Antibody Fv variants against methionyl-tRNA synthetase

The target is methionyl-tRNA synthetase, possibly a single domain of it: MSHSEVYKWFELYFPQYAGDKVETWFQNGKNSIRIRQKNHQEFIFTFNNEGNWRFETVESFMNGLRGGKK

The starting Fv, with heavy (H:) and light (L:) chains each numbered sequentially: VH: QVQLVQSGAEVKKPGASVKVSCKASGYTFTDYPIHWVRQAPGQGLEWMGYIFPESGFTKYAQNFQDRVTMTRDTSISTAYMELSRLRSDDTAVYYCARTGYVGGLIIGFDYWGQGTTVTVSS VL: DIVMSQSPSSLSASVGDRVTITCKSSQSLLFEQFNINYLAWYQQKPGKSPKLLIYWASSRESGVPDRFSGSGSGTDFTLTISSLQPEDFATYYCQQYKLYTTFGQGTKLEIK

Predicted complex (target, then binder):
């Protein structure tokens, strides 16, 4: 799905982190966006077409890439 | 004291359009999605779509995609649903409902409007 | 689309009875990251809007009496009323909110 569509799902599930709390957001790979908050927190939101999503800190995402523990 | 107050009953002819309002109070309107759900007489609940008031983003159920428009006016904390090309089987009670959250996680619809009866008859 | 099926469509019971209503989804409602099911139960009395009873399959909404409980995970879910009261006469709906939303067709509960 487009990254704009991924953002709409993020907005629906996590409105307290969306809208006027967002400084910027951008692509983080297939079906995935990185969101930078105005308070300098950063998150990764990933959404698949079966309604499963993952919302996590950048640190947690990076740990998962290294085959780390969940 | 969260409240969703809808506009009054409507009687329409086939082919017309109807626009139902849903005025929110007791919370920050722009922070919560508003869904629209209808219920035909003696029938169950049918989801029509939602709008997120802050962004204006919408998603519509597939069988309403060609006929429904959802909008909002953030200055008066009001959401709107317009259904065009009405037919007799659009006779129903139309509800607005707010998405609820606990601990930042979605829980379904925690507050509902009182409903608006729309009757479509020739 | 996720299809929701309730059973029974209607039932009659007496005050004090234990009542069970089931709901099945065509796809799993479990979101594994948080181990929660995107399943809610609503009560609707005649002429009134629906009222949220249970969210995440088993969590009671504020102000909902303890006699209402929800259970199940994945595709099979149950609403239980442990000791039926006269005010529990209503229609009950399950709802999935994992992929947009859909409702079950409803279960009408009549009190004898």
């Amino acid at each position: 799905m487009s990254h704009s569509e991924v953002y709409k799902w993020f907005e629906l599930y996590f409105p307290q982190y969306a809208g006027d709390k967002v400084e910027t957001w951008f692509q983080n790979g297939k079906n995935s966006i990185r969101i930078r908050q105005k308070n300098h927190q950063e998150f990764i939101f990933t959404f698949n077409n079966e309604g499963n999503w993952r919302f996590e800190t950048v640190e947690s995402f990076m740990n998962g890439l290294r085959g780390g523990k969940k | 004291q969260v409240q969703l107050v809808q506009s009054g009953a409507e009687v329409k002819k086939p082919g017309a359009s109807v626009k139902v309002s849903c005025k929110a109070s007791g919370y920050t309107f722009t922070d919560y999605p508003i869904h629209w759900v209808r219920q035909a007489p003696g029938q169950g609940l049918e989801w029509m779509g939602y709008i997120f008031p802050e962004s204006g983003f919408t998603k519509y159920a597939q069988n309403f995609q060609d006929r429904v428009t959802m909008t909002r006016d953030t200055s008066i904390s009001t959401a709107y649903m317009e259904l065009s090309r009405l037919r007799s089987d659009d006779t129903a009670v139309y509800y607005c409902a707010r998405t609820g959250y606990v601990g930042g996680l979605i829980i379904g619809f925690d507050y509902w409007g009182q409903g608006t009866t729309v009757t479509v008859s020739s | 689309d996720i299809v929701m099926s309730q059973s029974p469509s209607s039932l009659s019971a007496s005050v004090g009875d234990r009542v069970t209503i089931t709901c099945k989804s065509s796809q799993s409602l479990l979101f594994e990251q948080f181990n929660i099911n995107y399943l809610a139960w609503y009560q609707q009395k005649p002429g009134k809007s629906p009222k949220l009873l249970i969210y995440w399959a088993s969590s009671r909404e504020s102000g909902v009496p303890d006699r209402f409980s929800g259970s199940g995970s994945g595709t099979d879910f149950t609403l239980t009323i442990s000791s039926l009261q006269p005010e529990d006469f209503a229609t009950y709906y399950c709802q999935q909110y994992k992929l947009y939303t859909t409702f079950g067709q409803g279960t009408k509960l009549e009190i004898k």

All structures and binding effects described here are computed predictions, and experimental measurements might differ.

1. The first mutant, H:S55->G + H:I106->N, takes the starting Fv as its template, meaning the best design so far. H:S55 hydrogen-bonds to target E11, and H:I106 rests against Y13 (target residues carry no prefix). The mutant underperforms in silico and has no reliably predicted pose. Losing a hydroxyl or a nonpolar contact could each be responsible.

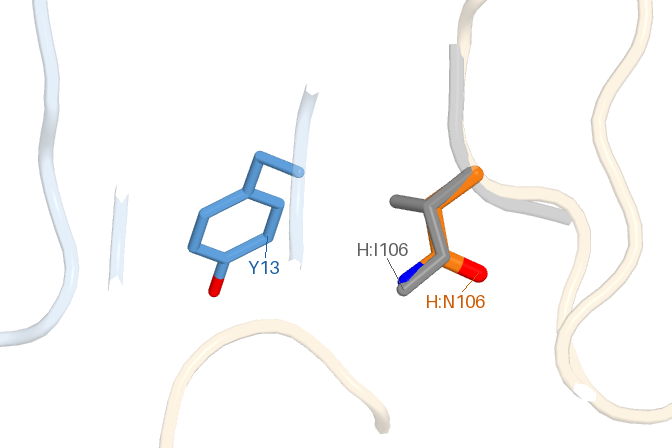
H:I106->N near target Y13, overlaid on the template's pose, with the old side chain gray, the new one orange and the target blue. These views use one predicted model apiece and draw its polar contacts as dashes; a bond that most other predictions lack is treated as absent in the text.

2. In H:F57->K + L:Q33->M, the phenylalanine being replaced lies against Y7 and K8, while the glutamine touches R54 and hydrogen-bonds to the F55 backbone. This pair underperforms in silico, and its placement is uncertain. A lysine near K8 may be repelled, and methionine lacks the polar amide of glutamine.

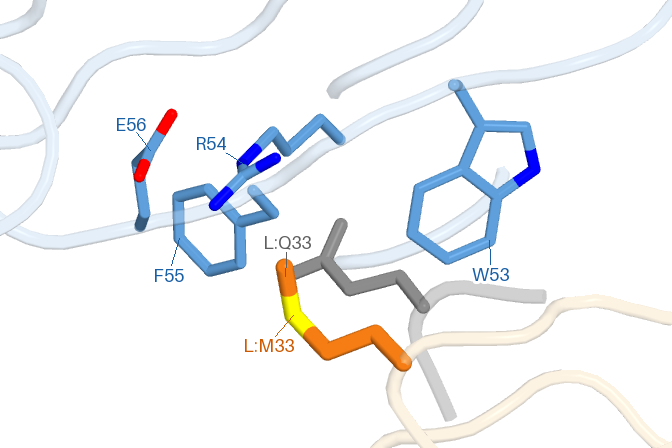
L:Q33->M beside target W53, R54, F55 and E56.

3. H:Y101->R + H:I106->L alters CDR-H3, where H:Y101 hydrogen-bonds to the L12 backbone and covers P15, and H:I106 meets Y13. In silico, the mutant underperforms the template. No dependable structure emerges, but arginine is plausibly a poor substitute for a ring lying against proline.

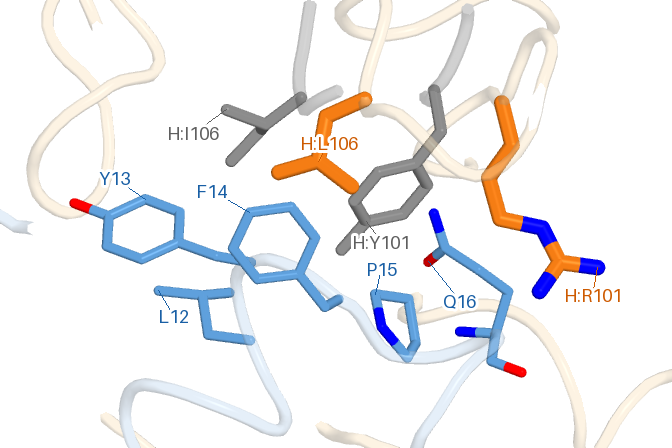
H:Y101->R + H:I106->L with target residues L12 through Q16.

4. H:L105->T + L:L99->I exchanges two leucines, which contact F14 and W9 respectively. The result underperforms in silico, with its contacts unresolved. Both replacements branch close to the backbone and may fit these aromatic residues less well than leucine does.

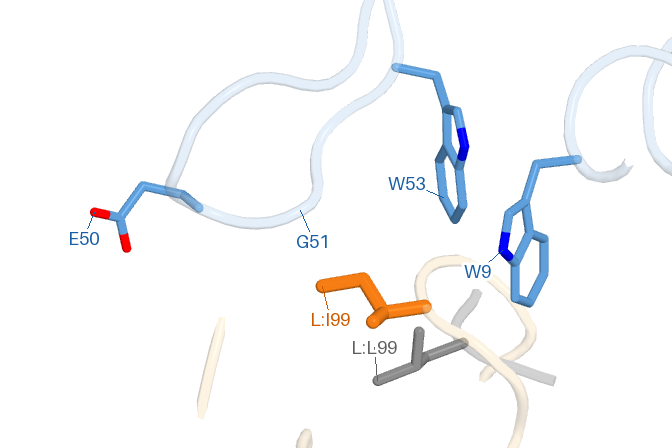
L:L99->I among target W9, E50, G51 and W53.

5. L:Q33->Y changes only the glutamine that touches R54 and bonds to the F55 backbone. It underperforms in silico and cannot be placed on the target with confidence. The edge of this target strand probably suits a slender amide better than a bulky ring, a reading also compatible with mutant 2.

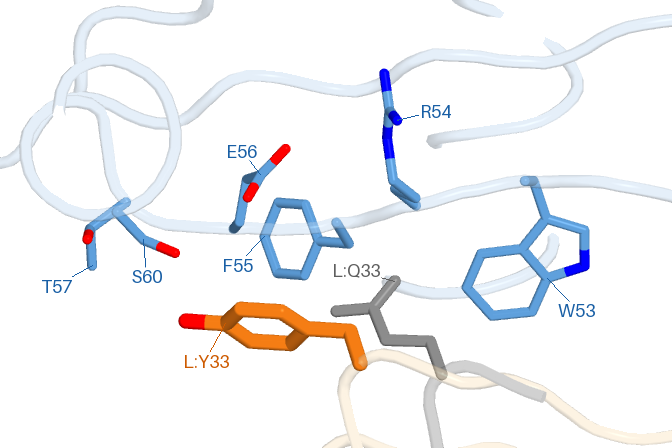
L:Q33->Y alongside target W53 through T57 and S60.

6. H:Y50->L + L:F34->Y replaces rings that lean on L12 and W53 respectively. The mutant performs about level with the template in silico and is not kept. Its pose shifts, leaving H:L50 grazing W9 and L:Y34 grazing Y17 and F55. H:F52 trades P15 for L12, and L:L99 gains F47 and G51, which may offset losses that include the salt bridge from H:D31 to K21.

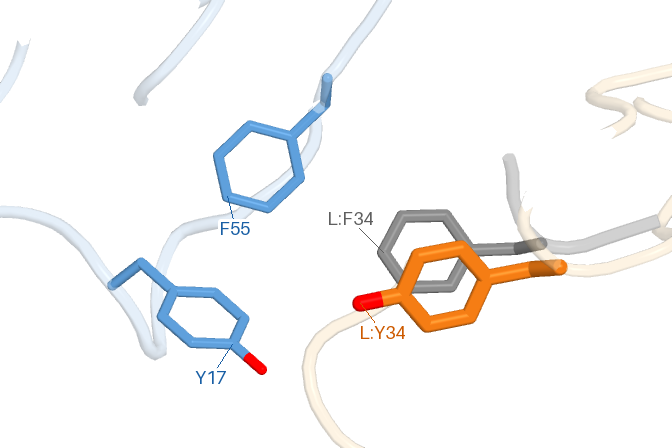
L:F34->Y near target Y17 and F55, with the template overlaid on the mutant's pose.

7. Both residues changed in L:F34->G + L:Y38->F sit against W53. This combination underperforms in silico, yielding no trustworthy pose. Glycine removes a side chain from the tryptophan's surroundings and may loosen CDR-L1, although the missing tyrosine hydroxyl could also matter.

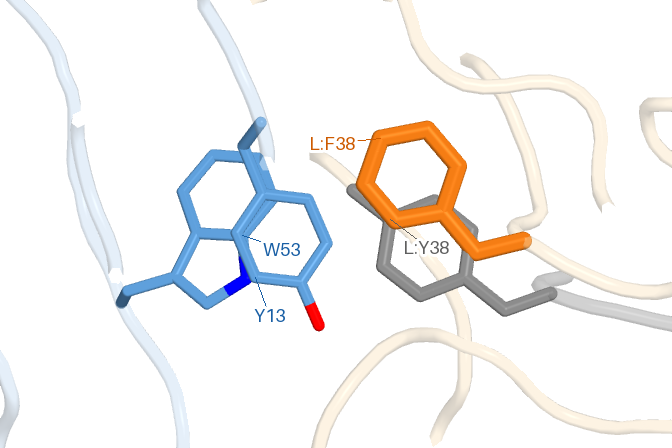
L:Y38->F with target Y13 and W53.

8. H:P33->I substitutes the CDR-H1 proline that contacts L12. The mutant underperforms in silico, and its geometry remains uncertain. Proline may be preferred because it is compact beside the target helix, or because it shapes the loop.

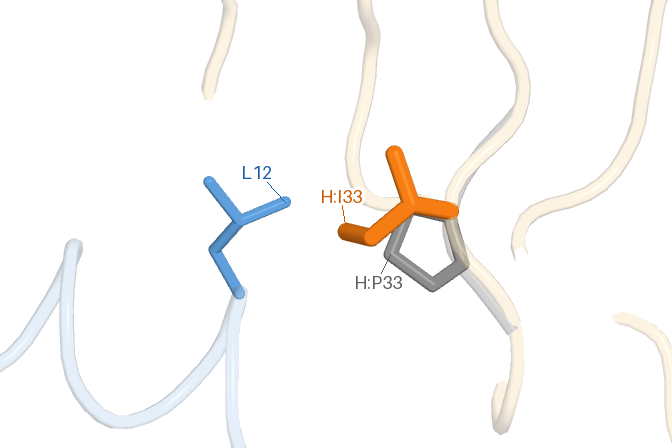
H:P33->I next to target L12.

9. H:E54->N + H:F57->S alters CDR-H2, where H:E54 touches G19 and lies near the like-charged E11, and H:F57 contacts Y7 and K8. The mutant outperforms the starting Fv by a wide margin in silico and becomes the template. H:N54 keeps G19 and hydrogen-bonds to the D20 backbone, while H:S57 bonds to E11. Elsewhere, H:P33 reaches P15 and L:Y100 bonds to W9. E11 probably benefits from losing an acidic neighbor and gaining a hydroxyl partner, though the two contributions are not separated here.

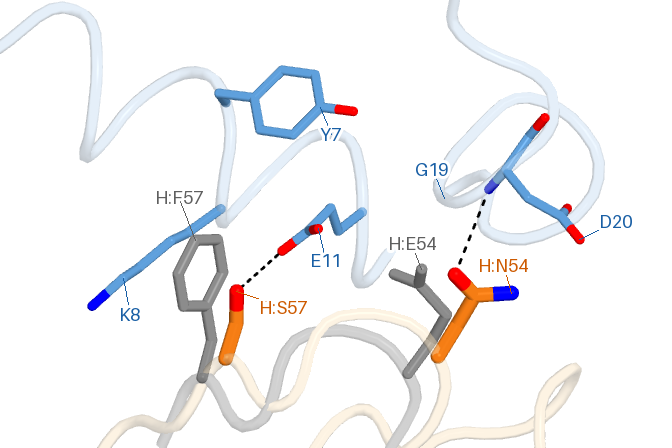
H:E54->N + H:F57->S with target Y7, K8, E11, G19 and D20.

10. L:F34->N + L:Y97->F changes residues that, in the new template, only brush F14 and Y13 respectively. Performance in silico is essentially unchanged, so the template stays. L:N34 skims W53, the L:F97 backbone bonds to Y13, and H:K59 gains a salt bridge with E5. Neither original side chain makes much contact in this setting, which may explain the tolerance.

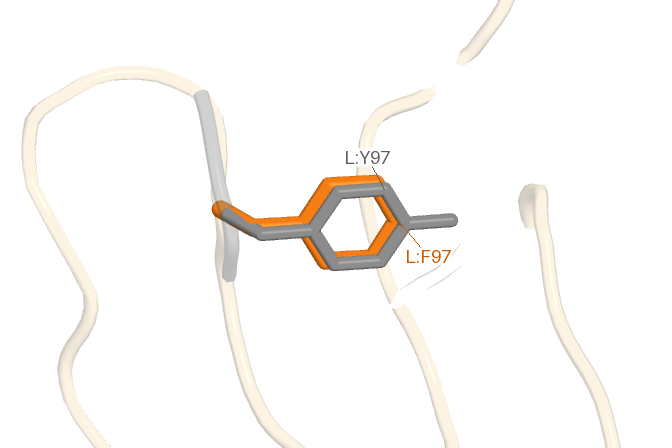
L:Y97->F, with no target residue near enough to be drawn.

11. In H:L105->N + H:I106->H, the leucine lightly touches F14 and the isoleucine lies against Y13. The pair underperforms in silico. H:H106 still meets Y13, but H:N105 finds no stable partner. More polar side chains seem less suited to this aromatic patch, although either mutation could account for the result.

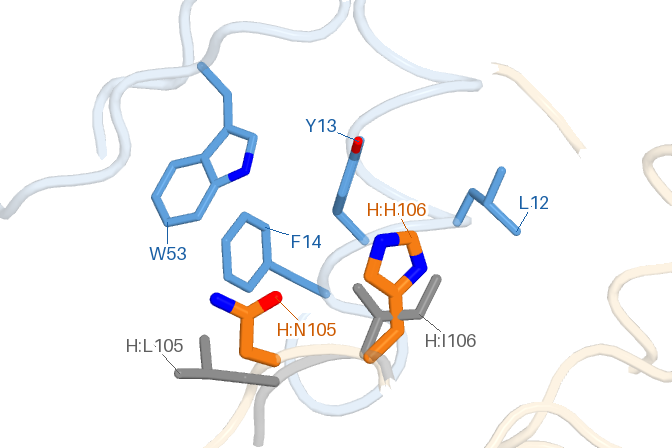
H:L105->N + H:I106->H near target L12, Y13, F14 and W53.

12. H:N54->E + L:N37->I restores glutamate at the position contacting G19 and the D20 backbone, and replaces a light-chain asparagine with no persistent target contact. In silico, it underperforms. H:E54 retains both contacts and L:I37 stays unengaged, while L:Q33 loses R54 amid some gains elsewhere. The contacts offer no clear explanation. Negative charge near E11 and D20 may be unfavorable, or isoleucine may disturb CDR-L1.

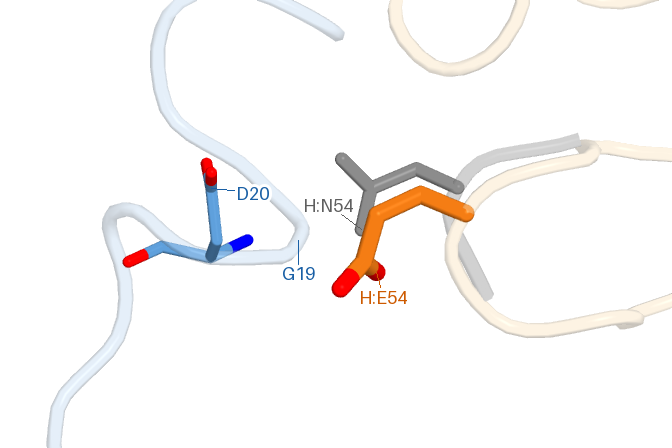
H:N54->E beside target G19 and D20.

13. L:F31->I replaces a ring resting on W53 with a branched aliphatic group. This mutant outperforms the template in silico and takes its place. L:I31 keeps W53, the L:E32 backbone bonds to N52, H:Y101 reaches Q16 and H:L105 settles against F14. In exchange, H:P33 leaves L12, and the hydrogen bonds from H:Y101 to L12 and L:Y100 to W9 disappear. The smaller side chain may let CDR-L1 sit more closely against the target strand.

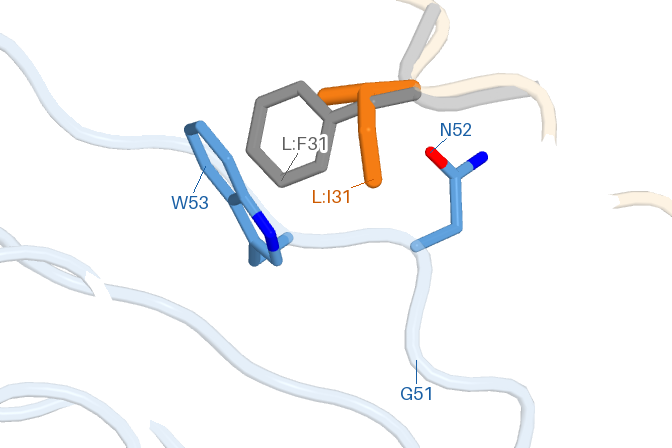
L:F31->I with target G51, N52 and W53.

14. H:F52->V shortens a side chain that spans E11 and P15. The mutant underperforms in silico. Valine touches only E11, and the bond from H:N54 to the D20 backbone is among the other losses, despite some new packing elsewhere. The ring's reach to P15 probably helps hold CDR-H2 in position.

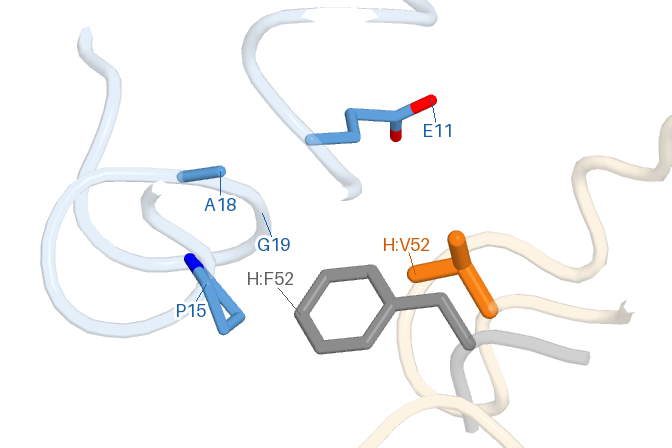
H:F52->V near target E11, P15, A18 and G19.

15. H:Y50->F + L:F34->L makes conservative changes to residues contacting L12 and W53 respectively. Together they underperform in silico. Both contacts survive, and the wider changes are mixed: H:K59 gains a salt bridge to E5, for example, while H:D31 loses its bridge to K21. These contacts leave the cause unclear.

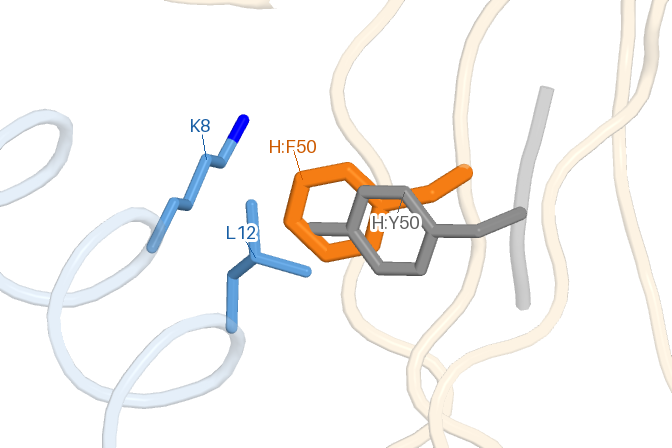
H:Y50->F beside target K8 and L12.

16. In H:P33->D + L:E32->S, the proline lies against P15, and the glutamate touches N52 and hydrogen-bonds to it through both backbone and side chain. The mutant underperforms severely in silico, with no reliable pose. Aspartate would bring charge to a nonpolar site where isoleucine is already disfavored, and serine may give up part of the N52 interaction.

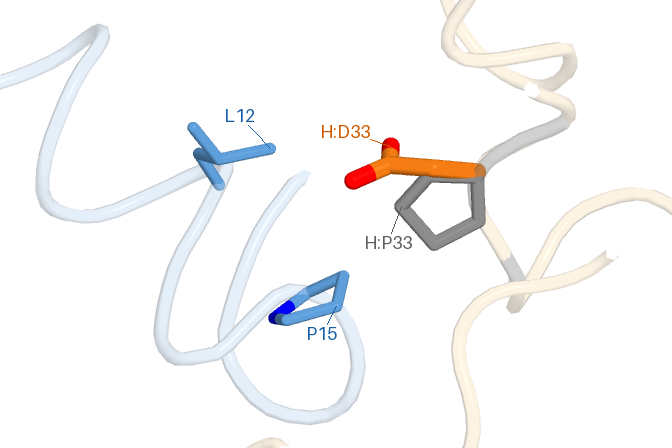
H:P33->D near target L12 and P15, overlaid on the template's pose.

17. H:I106->Y + L:F34->V enlarges the residue against Y13 and shrinks one against W53. In silico, the pair outperforms the template, and both mutations are carried forward. H:Y106 covers L12 as well as Y13, while L:V34 retains W53. H:P33 regains L12, H:Y50 bonds to the K8 backbone and H:K59 meets W9. The H:D31 salt bridge to K21, a bond from H:N54 to D20 and the H:Y101 contact with Q16 are lost. Broader coverage of the helix may outweigh these losses, but valine could share the credit.

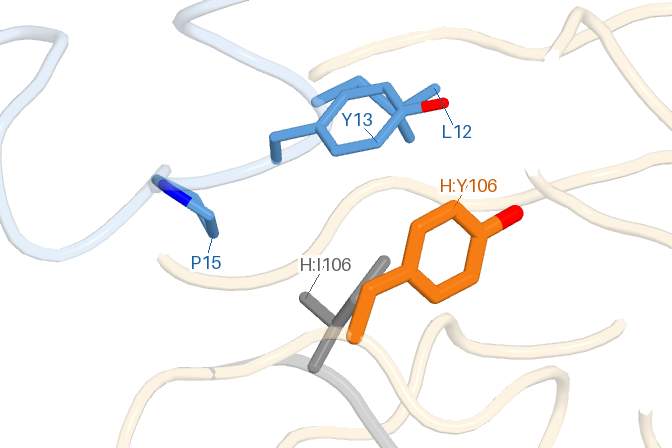
H:I106->Y with target L12, Y13 and P15.

18. H:Y101->R + L:Y97->K replaces two tyrosines. The first bonds to the L12 backbone and covers P15, and the second bonds to Y13 through its own backbone. The mutant underperforms by a large margin in silico, and its contacts cannot be assigned. As in mutant 3, arginine may fit poorly against P15, while lysine adds another charge near a largely nonpolar surface.

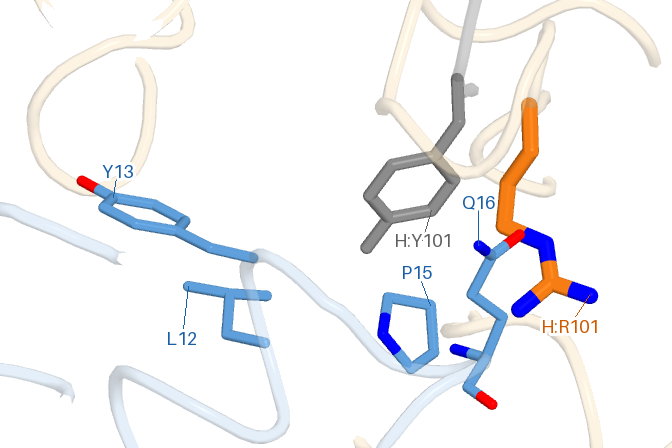
H:Y101->R among target L12, Y13, P15 and Q16.

The best design overall is mutant 17, which carries H:E54->N + H:F57->S + H:I106->Y + L:F31->I + L:F34->V. It far outperforms the starting Fv in silico, and its interface is predicted with confidence.

Its sequence is: VH: QVQLVQSGAEVKKPGASVKVSCKASGYTFTDYPIHWVRQAPGQGLEWMGYIFPNSGSTKYAQNFQDRVTMTRDTSISTAYMELSRLRSDDTAVYYCARTGYVGGLYIGFDYWGQGTTVTVSS VL: DIVMSQSPSSLSASVGDRVTITCKSSQSLLIEQVNINYLAWYQQKPGKSPKLLIYWASSRESGVPDRFSGSGSGTDFTLTISSLQPEDFATYYCQQYKLYTTFGQGTKLEIK

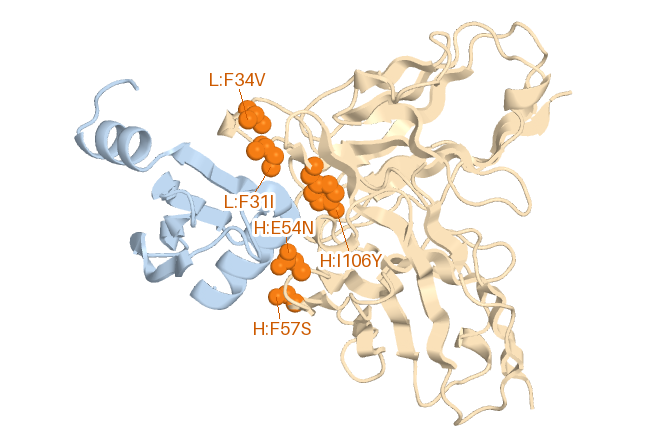
The final complex, with the target pale blue, the Fv pale orange and the side chains that differ from the start shown as orange spheres.

Against this target, the predictions favor nonpolar and aromatic cover over the helical residues W9, L12, Y13 and P15. A compact H:P33 and the rings of H:Y50, H:F52, H:Y101 and H:Y106 supply much of it, with L:L99 and L:Y100 on W9 and H:L105 on neighboring F14. Around the acidic E11 and D20, they favor small, neutral hydrogen-bonding side chains, namely H:N54, H:S55 and H:S57. At the strand bearing W53, they favor the modest aliphatic groups of L:I31 and L:V34 beside the ring of L:Y38, with the L:Q33 amide bonding to the F55 backbone. Backbone hydrogen bonds from L:E32 to N52, and from L:Y97 and L:K98 to Y13, add polar anchors.

Single mutations argue most directly against isoleucine in place of H:P33, valine in place of H:F52 and tyrosine in place of L:Q33. Paired mutations suggest, less firmly, avoiding charge near L12, Y13 and P15, an acid in place of H:N54, small polar replacements for H:L105, and the removal of a whole side chain beside W53.